Student: The target is a bacterial acylphosphatase: MVARVFVSGFVQNVGYRQFVKRIAYETGLNGWVRNLSDGRVESLFSGSRDEIEKAIEECWKGPFLSEVESVNVQWEKAEKELGSFEIL

The starting nanobody, numbered sequentially along the chain, is: QVQLQESGGGLVQAGESLRLSCAASGGTFSSYVMGWFRQAPGKEREFVASIFRSGTANYAMDFVKGRFTISRDNSKNTLYLQMNSLKPEDTAVYYCAAVSLSNISRHPGFWSYWGQGTQVTVSS

A model of the two together, with the target as the first chain:
Amino acid sequence: MVARVFVSGFVQNVGYRQFVKRIAYETGLNGWVRNLSDGRVESLFSGSRDEIEKAIEECWKGPFLSEVESVNVQWEKAEKELGSFEIL
Amino acid sequence: QVQLQESGGGLVQAGESLRLSCAASGGTFSSYVMGWFRQAPGKEREFVASIFRSGTANYAMDFVKGRFTISRDNSKNTLYLQMNSLKPEDTAVYYCAAVSLSNISRHPGFWSYWGQGTQVTVSS
Repeated sequence: MVARVFVSGFVQNVGYRQFVKRIAYETGLNGWVRNLSDGRVESLFSGSRDEIEKAIEECWKGPFLSEVESVNVQWEKAEKELGSFEIL
Repeated sequence: QVQLQESGGGLVQAGESLRLSCAASGGTFSSYVMGWFRQAPGKEREFVASIFRSGTANYAMDFVKGRFTISRDNSKNTLYLQMNSLKPEDTAVYYCAAVSLSNISRHPGFWSYWGQGTQVTVSS
């Protein structure tokens, strides 16, 4: 399964992307994470539903210096296999 | 559509404890992120806590963490809020709410289903 996840709040320049990469490693997810110009963090997660839901729970918590206001999740069809997890 | 009904509110003295319950019906309780909000007189409704179907919880602001515990029993379709060491500033109407995993937010406007609220009053 694939999910596109948008995180809003005080979430850039607080180690959020490194935090997401660590989550992906611990849960076995592939995909990527990036900062958006509007201040959000966008992640694409590829894996099982249970793994992705765990990652969403961690995204809602966020790293120590962050303040997460919202997490929006868009479930998508897998179009291309992803072989790793990258910070973009 | 899920229907939510809070209970367990009341008048207590500062320092005492109270446990709120929220019964869910008419839907699949385990499909939702559940949460508690509160609204003090003259203030806007504010996020207190949320809990995933897995039991993973998230709490608002440091002043409630450590005193309040959110929990859920998916087999009984019931959400709980244990409130310990209550203070007069905890006086509010407490609301149970539900939202799908797709739209998790501290902002009450993103939550899809609401109970009618239960009054908690803490006297000094």

Tutor: Every structure and outcome here is computed, and none is measured.

Student: In the first trial, the binder gets tyrosine in place of both Arg53 and Asn58 in CDR2. Arg53 forms a salt bridge with target Glu53, while Asn58 packs against target Trp60 and hydrogen-bonds to its backbone. Tell me whether this affects binding.

Tutor: It seems to: predicted binding weakens. Tyr53 makes no steady contact, and Tyr58 rests against target Trp60 and Lys61 without the hydrogen bond. Losing either polar link could be responsible.

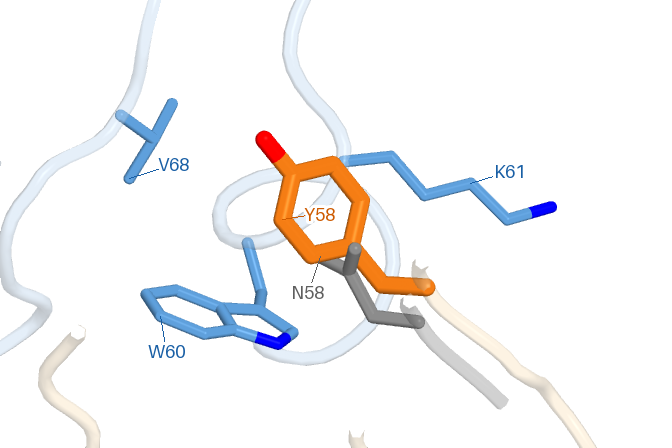
Tyrosine in place of Asn58 near target Trp60, Lys61 and Val68, with the old side chain gray, the new one orange and target residues blue. These views use one predicted model apiece and draw its polar contacts as dashes; a bond that most other predictions lack is treated as absent in the text.

Student: In CDR3, Arg106 lies against target Trp60 and hydrogen-bonds to the backbones of Val68 and Glu69. Is a variant with isoleucine in its place predicted to bind more strongly?

Tutor: Yes, it appears to, and it becomes the template. Ile106 gives up the Trp60 and Val68 contacts but keeps the backbone bond to Glu69 and packs against that residue. A compact, branched side chain may suit this strand-like pairing.

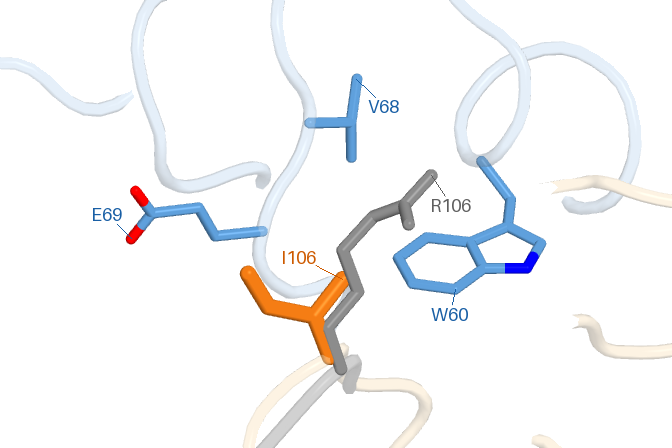
Isoleucine in place of Arg106, with target Trp60, Val68 and Glu69.

Student: What happens with lysine in place of that Ile106, which sits against target Glu69?

Tutor: Predicted binding drops sharply. Lys106 keeps the backbone bond, reaches target Trp60 and forms a salt bridge with Glu67, but the Glu69 packing goes, as does binder Asn103's bond to target Asn72. Long, positively charged side chains seem less suitable here than isoleucine.

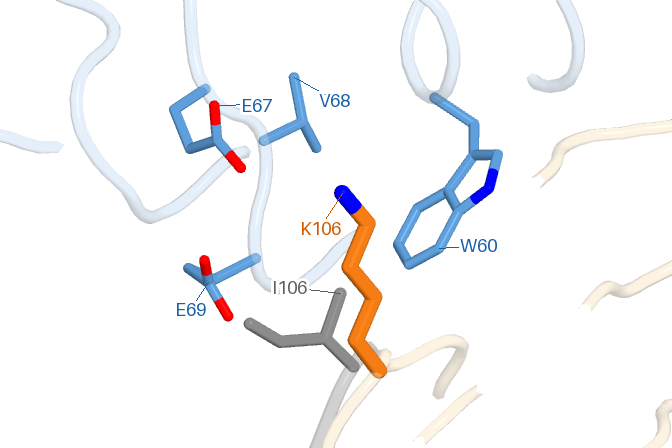
Lysine in place of Ile106, with target Trp60, Glu67, Val68 and Glu69.

Student: Phe52 in CDR2 packs against target Glu57 and Trp60. Does isoleucine in its place hurt binding?

Tutor: Yes, badly, in the prediction. Ile52 touches only Glu57, and the binder's framework residue Phe47 also loses Trp60. The phenyl ring probably holds together an aromatic cluster around that tryptophan.

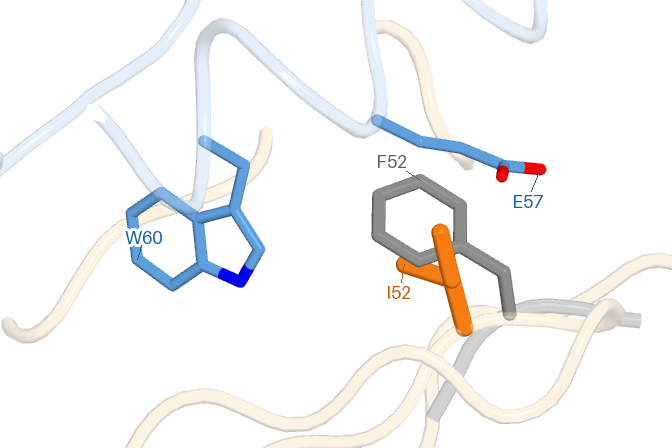
Isoleucine in place of Phe52, with target Glu57 and Trp60.

Student: Ile104 in CDR3 touches target Trp60 and pairs backbone to backbone with Val71, as Ile106 does with Glu69. Should I prioritize leucine in place of Ile104 together with histidine in place of Ile106?

Tutor: No, predicted binding falls steeply. Leu104 adds packing on Val71, but His106 leaves Glu69 for Trp60. Binder Phe47 loses Trp60, and binder Ser105 loses its bond to target Ser70. The broken backbone pairing may matter, though this trial cannot separate the swaps.

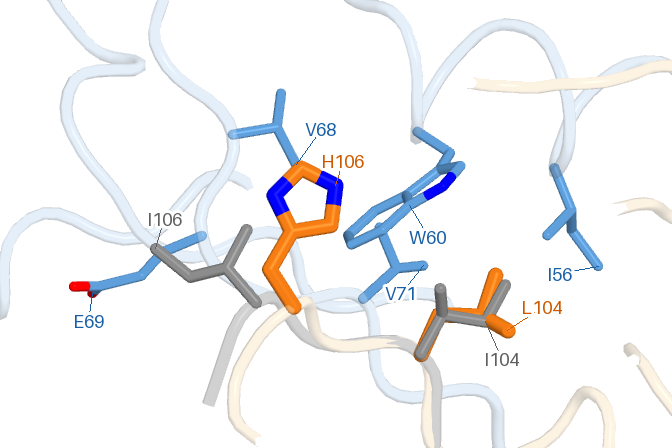
Leucine in place of Ile104 and histidine in place of Ile106, with target Ile56, Trp60, Val68, Glu69 and Val71.

Student: Tell me whether phenylalanine in place of Ile104, beside target Trp60 and Val71, affects binding.

Tutor: It seems to: computed binding is far weaker. No reliable pose emerges, so I can only guess that the ring is too bulky.

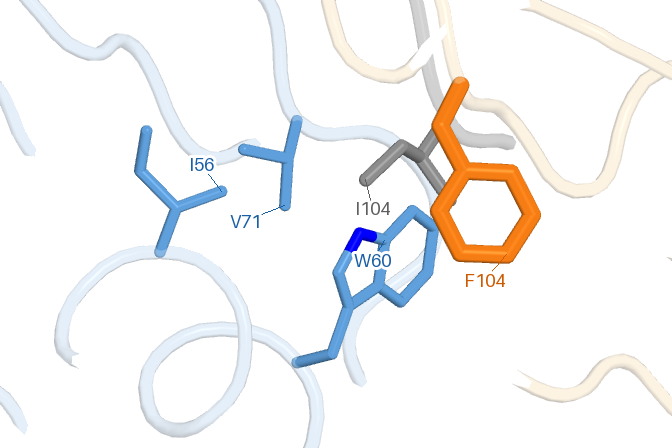
Phenylalanine in place of Ile104, with target Ile56, Trp60 and Val71.

Student: Ser105 in CDR3 nestles against target Ser70, hydrogen-bonding to it and to the Glu69 backbone. Is a variant with aspartate in its place predicted to bind more strongly?

Tutor: No, it appears much weaker, and its placement is uncertain. A negative charge next to Glu69, replacing a hydrogen-bond donor, is a plausible cause.

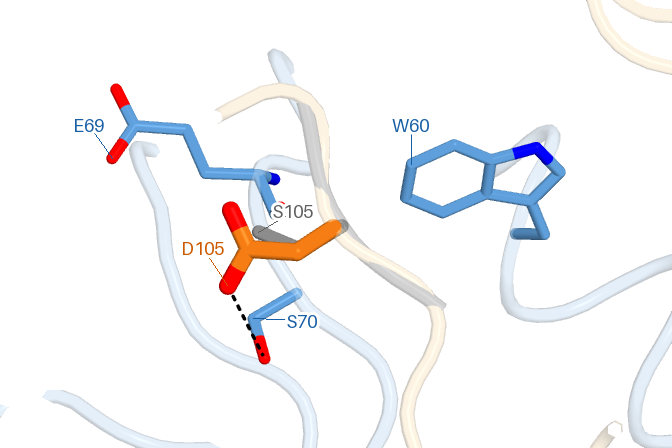
Aspartate in place of Ser105, with target Trp60, Glu69 and Ser70.

Student: What happens with leucine in place of Ile104 alone, at that Trp60 and Val71 site on the target?

Tutor: Predicted binding goes up, making this the template. Leu104 keeps both contacts and also packs against Val71, perhaps because branching farther from the backbone fits better. That points to histidine as the problem in the earlier pair.

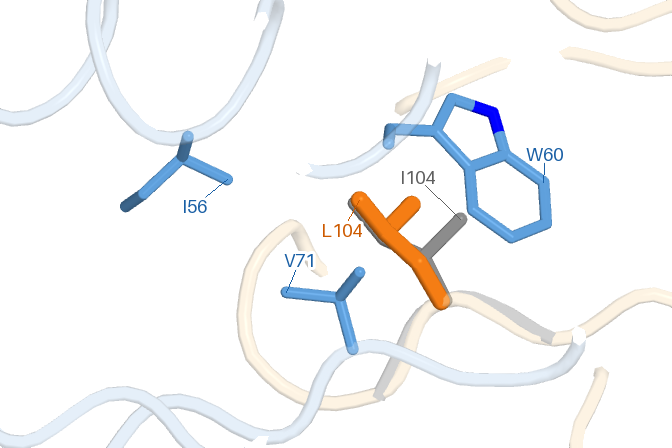
Leucine in place of Ile104, with target Ile56, Trp60 and Val71.

Student: In this template, Asn58 just packs against target Trp60, and CDR3's Leu101 against target Glu53 and Ile56. Does lysine in place of Asn58, with isoleucine in place of Leu101, hurt binding?

Tutor: No, it is predicted to help, and both swaps enter the template. Lys58 still lies against Trp60 and hydrogen-bonds to the backbones of Trp60 and Val68, while Ile101 keeps leucine's partners. Binder Thr56 now touches target Lys61, and binder Ser102 bonds to target Trp75. Lysine's reach may contribute, but neither swap is tested alone.

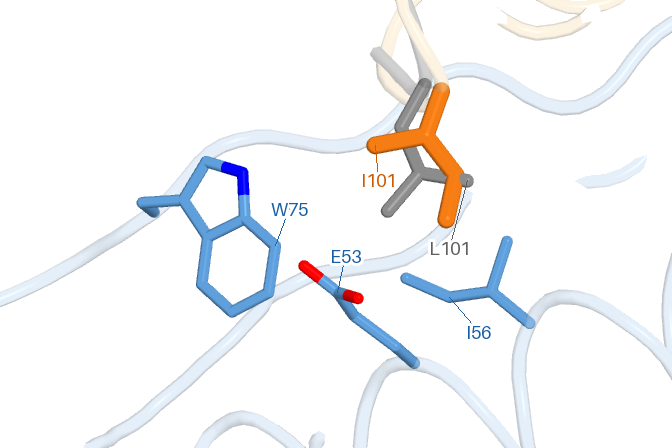
Isoleucine in place of Leu101, with target Glu53, Ile56 and Trp75.

Student: Ala57 in CDR2 only grazes target Lys61. Should I prioritize tyrosine in its place?

Tutor: No, predicted binding falls a long way. Tyr57 finds no lasting partner on the target, and the contacts don't explain so large a loss.

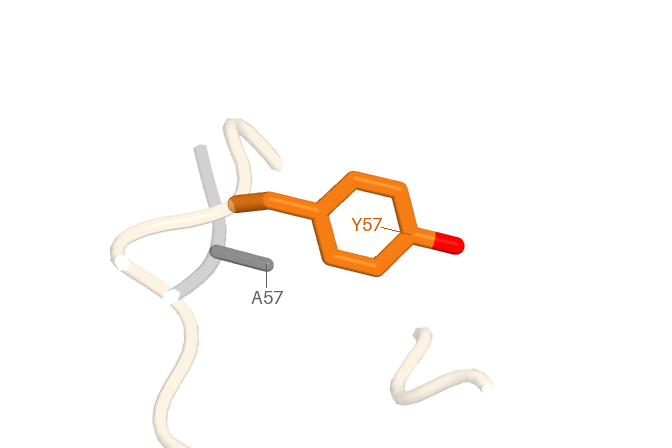
Tyrosine in place of Ala57, with no target residue close enough to draw.

Student: Tell me whether leucine in place of Phe52, the ring against target Glu57 and Trp60, affects binding.

Tutor: It seems to: modelled binding weakens greatly, and the pose shifts. Leu52 has no steady contact, binder Phe47 loses Trp60, and binder Thr56 lets go of Glu57. As with isoleucine, being hydrophobic apparently cannot substitute for the flat ring.

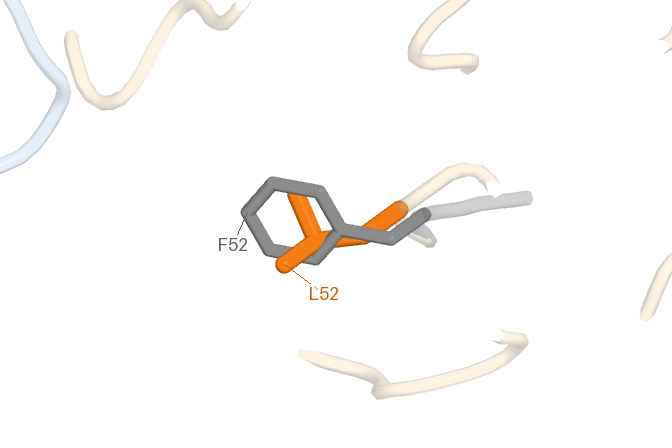
Leucine in place of Phe52, with the old binder laid onto the new pose and no target residue close enough to draw.

Student: Asn103 in CDR3 hydrogen-bonds to target Asn72. Is a variant with glutamine in its place predicted to bind more strongly?

Tutor: No, it appears comparable, and the template stays. Gln103 merely brushes target Val71 and Asn72, suggesting that the hydrogen bond contributes little.

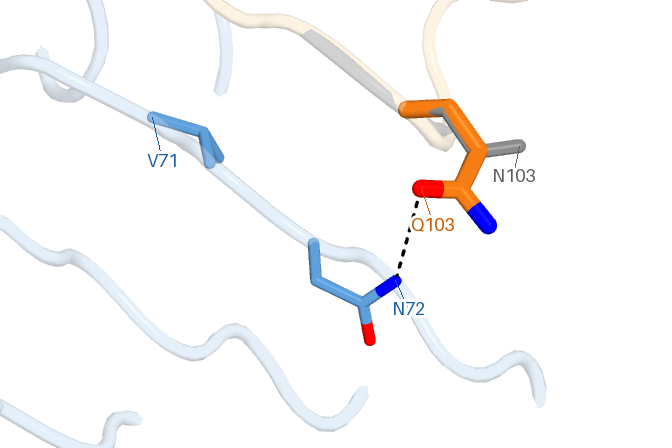
Glutamine in place of Asn103, with target Val71 and Asn72.

Student: What happens with tryptophan in place of Leu104, which packs against target Trp60 and Val71?

Tutor: Binding is expected to plunge. Trp104 keeps the Val71 backbone bond and spreads over target Trp60, Val68, Glu69 and Ser70. Binder Thr56 shifts its packing from target Glu57 to Trp60, while binder Phe47 and Ser50 lose Trp60. The large ring probably disrupts the fit around that residue.

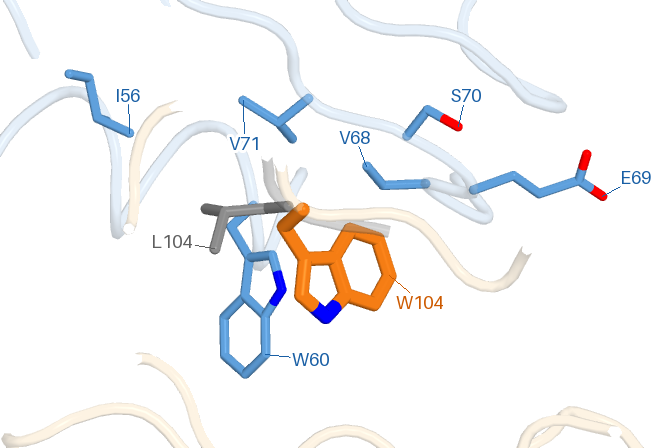
Tryptophan in place of Leu104, with target Ile56, Trp60, Val68, Glu69, Ser70 and Val71.

Student: Does phenylalanine in place of Leu104, at the same site, hurt binding?

Tutor: Yes, the predicted loss is large. Phe104 keeps leucine's contacts and adds target Ile56, and binder Ile106 reaches Trp60, but binder Ser102 loses its bond to Trp75. Despite the extra contacts, a ring again seems to fit poorly here.

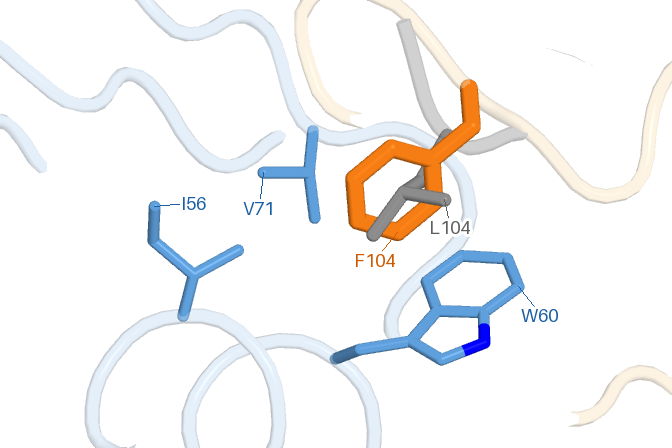
Phenylalanine in place of Leu104, with target Ile56, Trp60 and Val71.

Student: Should I prioritize glycine in place of Asn103 with lysine in place of Leu104? These residues meet target Asn72 and the Trp60 and Val71 patch, respectively.

Tutor: No, predicted binding falls heavily, with no trustworthy pose. Glycine may loosen the loop, or lysine may bury a charge in a hydrophobic spot; I cannot tell which matters.

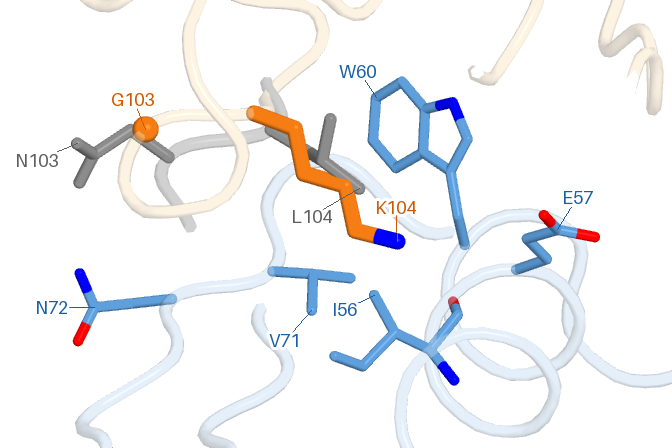
Glycine in place of Asn103 and lysine in place of Leu104, laid onto the earlier design's pose, with target Ile56, Glu57, Trp60, Val71 and Asn72.

Student: Ser102 in CDR3 packs against target Val73, pairs with its backbone and hydrogen-bonds to Trp75. Tell me whether valine in its place affects binding.

Tutor: It doesn't appear to in the prediction, so serine stays. Val102 loses the Trp75 bond but keeps both Val73 contacts, and its backbone bonds to target Asn72. The backbone probably does most of the work here.

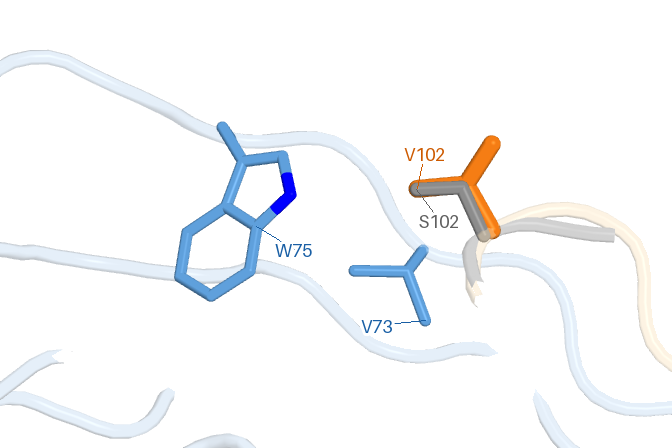
Valine in place of Ser102, with target Val73 and Trp75.

Student: Ser50 in CDR2 hydrogen-bonds to target Trp60, and Phe52 packs against Trp60 and Glu57. Is a variant with valine in place of Ser50 and histidine in place of Phe52 predicted to bind more strongly?

Tutor: No, it appears far weaker. Val50 touches Trp60 without the hydrogen bond, and His52 touches only Glu57. Binder Phe47 loses Trp60, and binder Thr56 stops packing against Glu57. This resembles the other Phe52 swaps, though valine may share the blame.

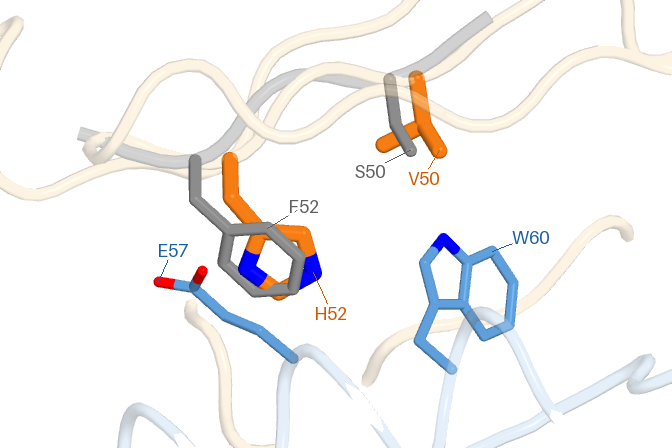
Valine in place of Ser50 and histidine in place of Phe52, with target Glu57 and Trp60.

Student: Which design is best overall?

Tutor: The template carrying Lys58, Ile101, Leu104 and Ile106, which has a confidently modelled interface and is predicted to bind far better than the start: QVQLQESGGGLVQAGESLRLSCAASGGTFSSYVMGWFRQAPGKEREFVASIFRSGTAKYAMDFVKGRFTISRDNSKNTLYLQMNSLKPEDTAVYYCAAVSISNLSIHPGFWSYWGQGTQVTVSS

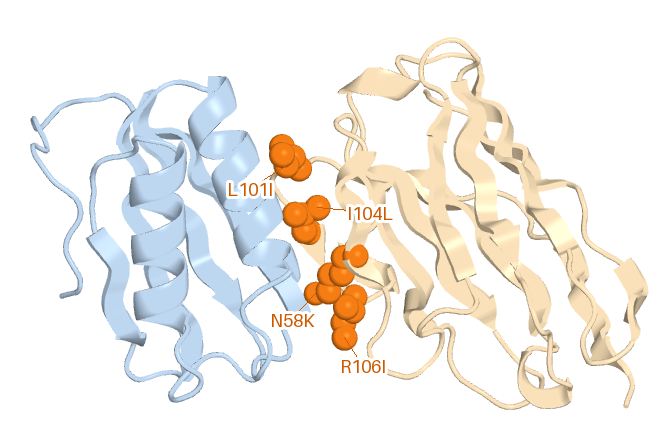
The whole final complex, with the target pale blue, the binder pale orange and side chains that differ from the start as orange spheres.

Student: What does this target want from a binder?

Tutor: The predictions favor enclosing Trp60 on the target's helix with binder Phe47, Ser50, Phe52, Lys58 and Leu104. Position 52 does best with phenylalanine, and 104 with a medium aliphatic side chain, preferably leucine. Alongside, binder Ser54 and Thr56 hydrogen-bond to target Glu57, and Ile101 covers target Glu53 and Ile56.

They also favor backbone pairing of binder positions 102, 104 and 106 with Val73, Val71 and Glu69 on the target's strand, with a small hydroxyl side chain at 105 and isoleucine at 106. Position 102 tolerates valine, and 103 glutamine.

In the binder, they argue against rings at 104, aspartate at 105, arginine, lysine or histidine at 106, tyrosine at 57, and extra contacts that come at the expense of the fit around target Trp60.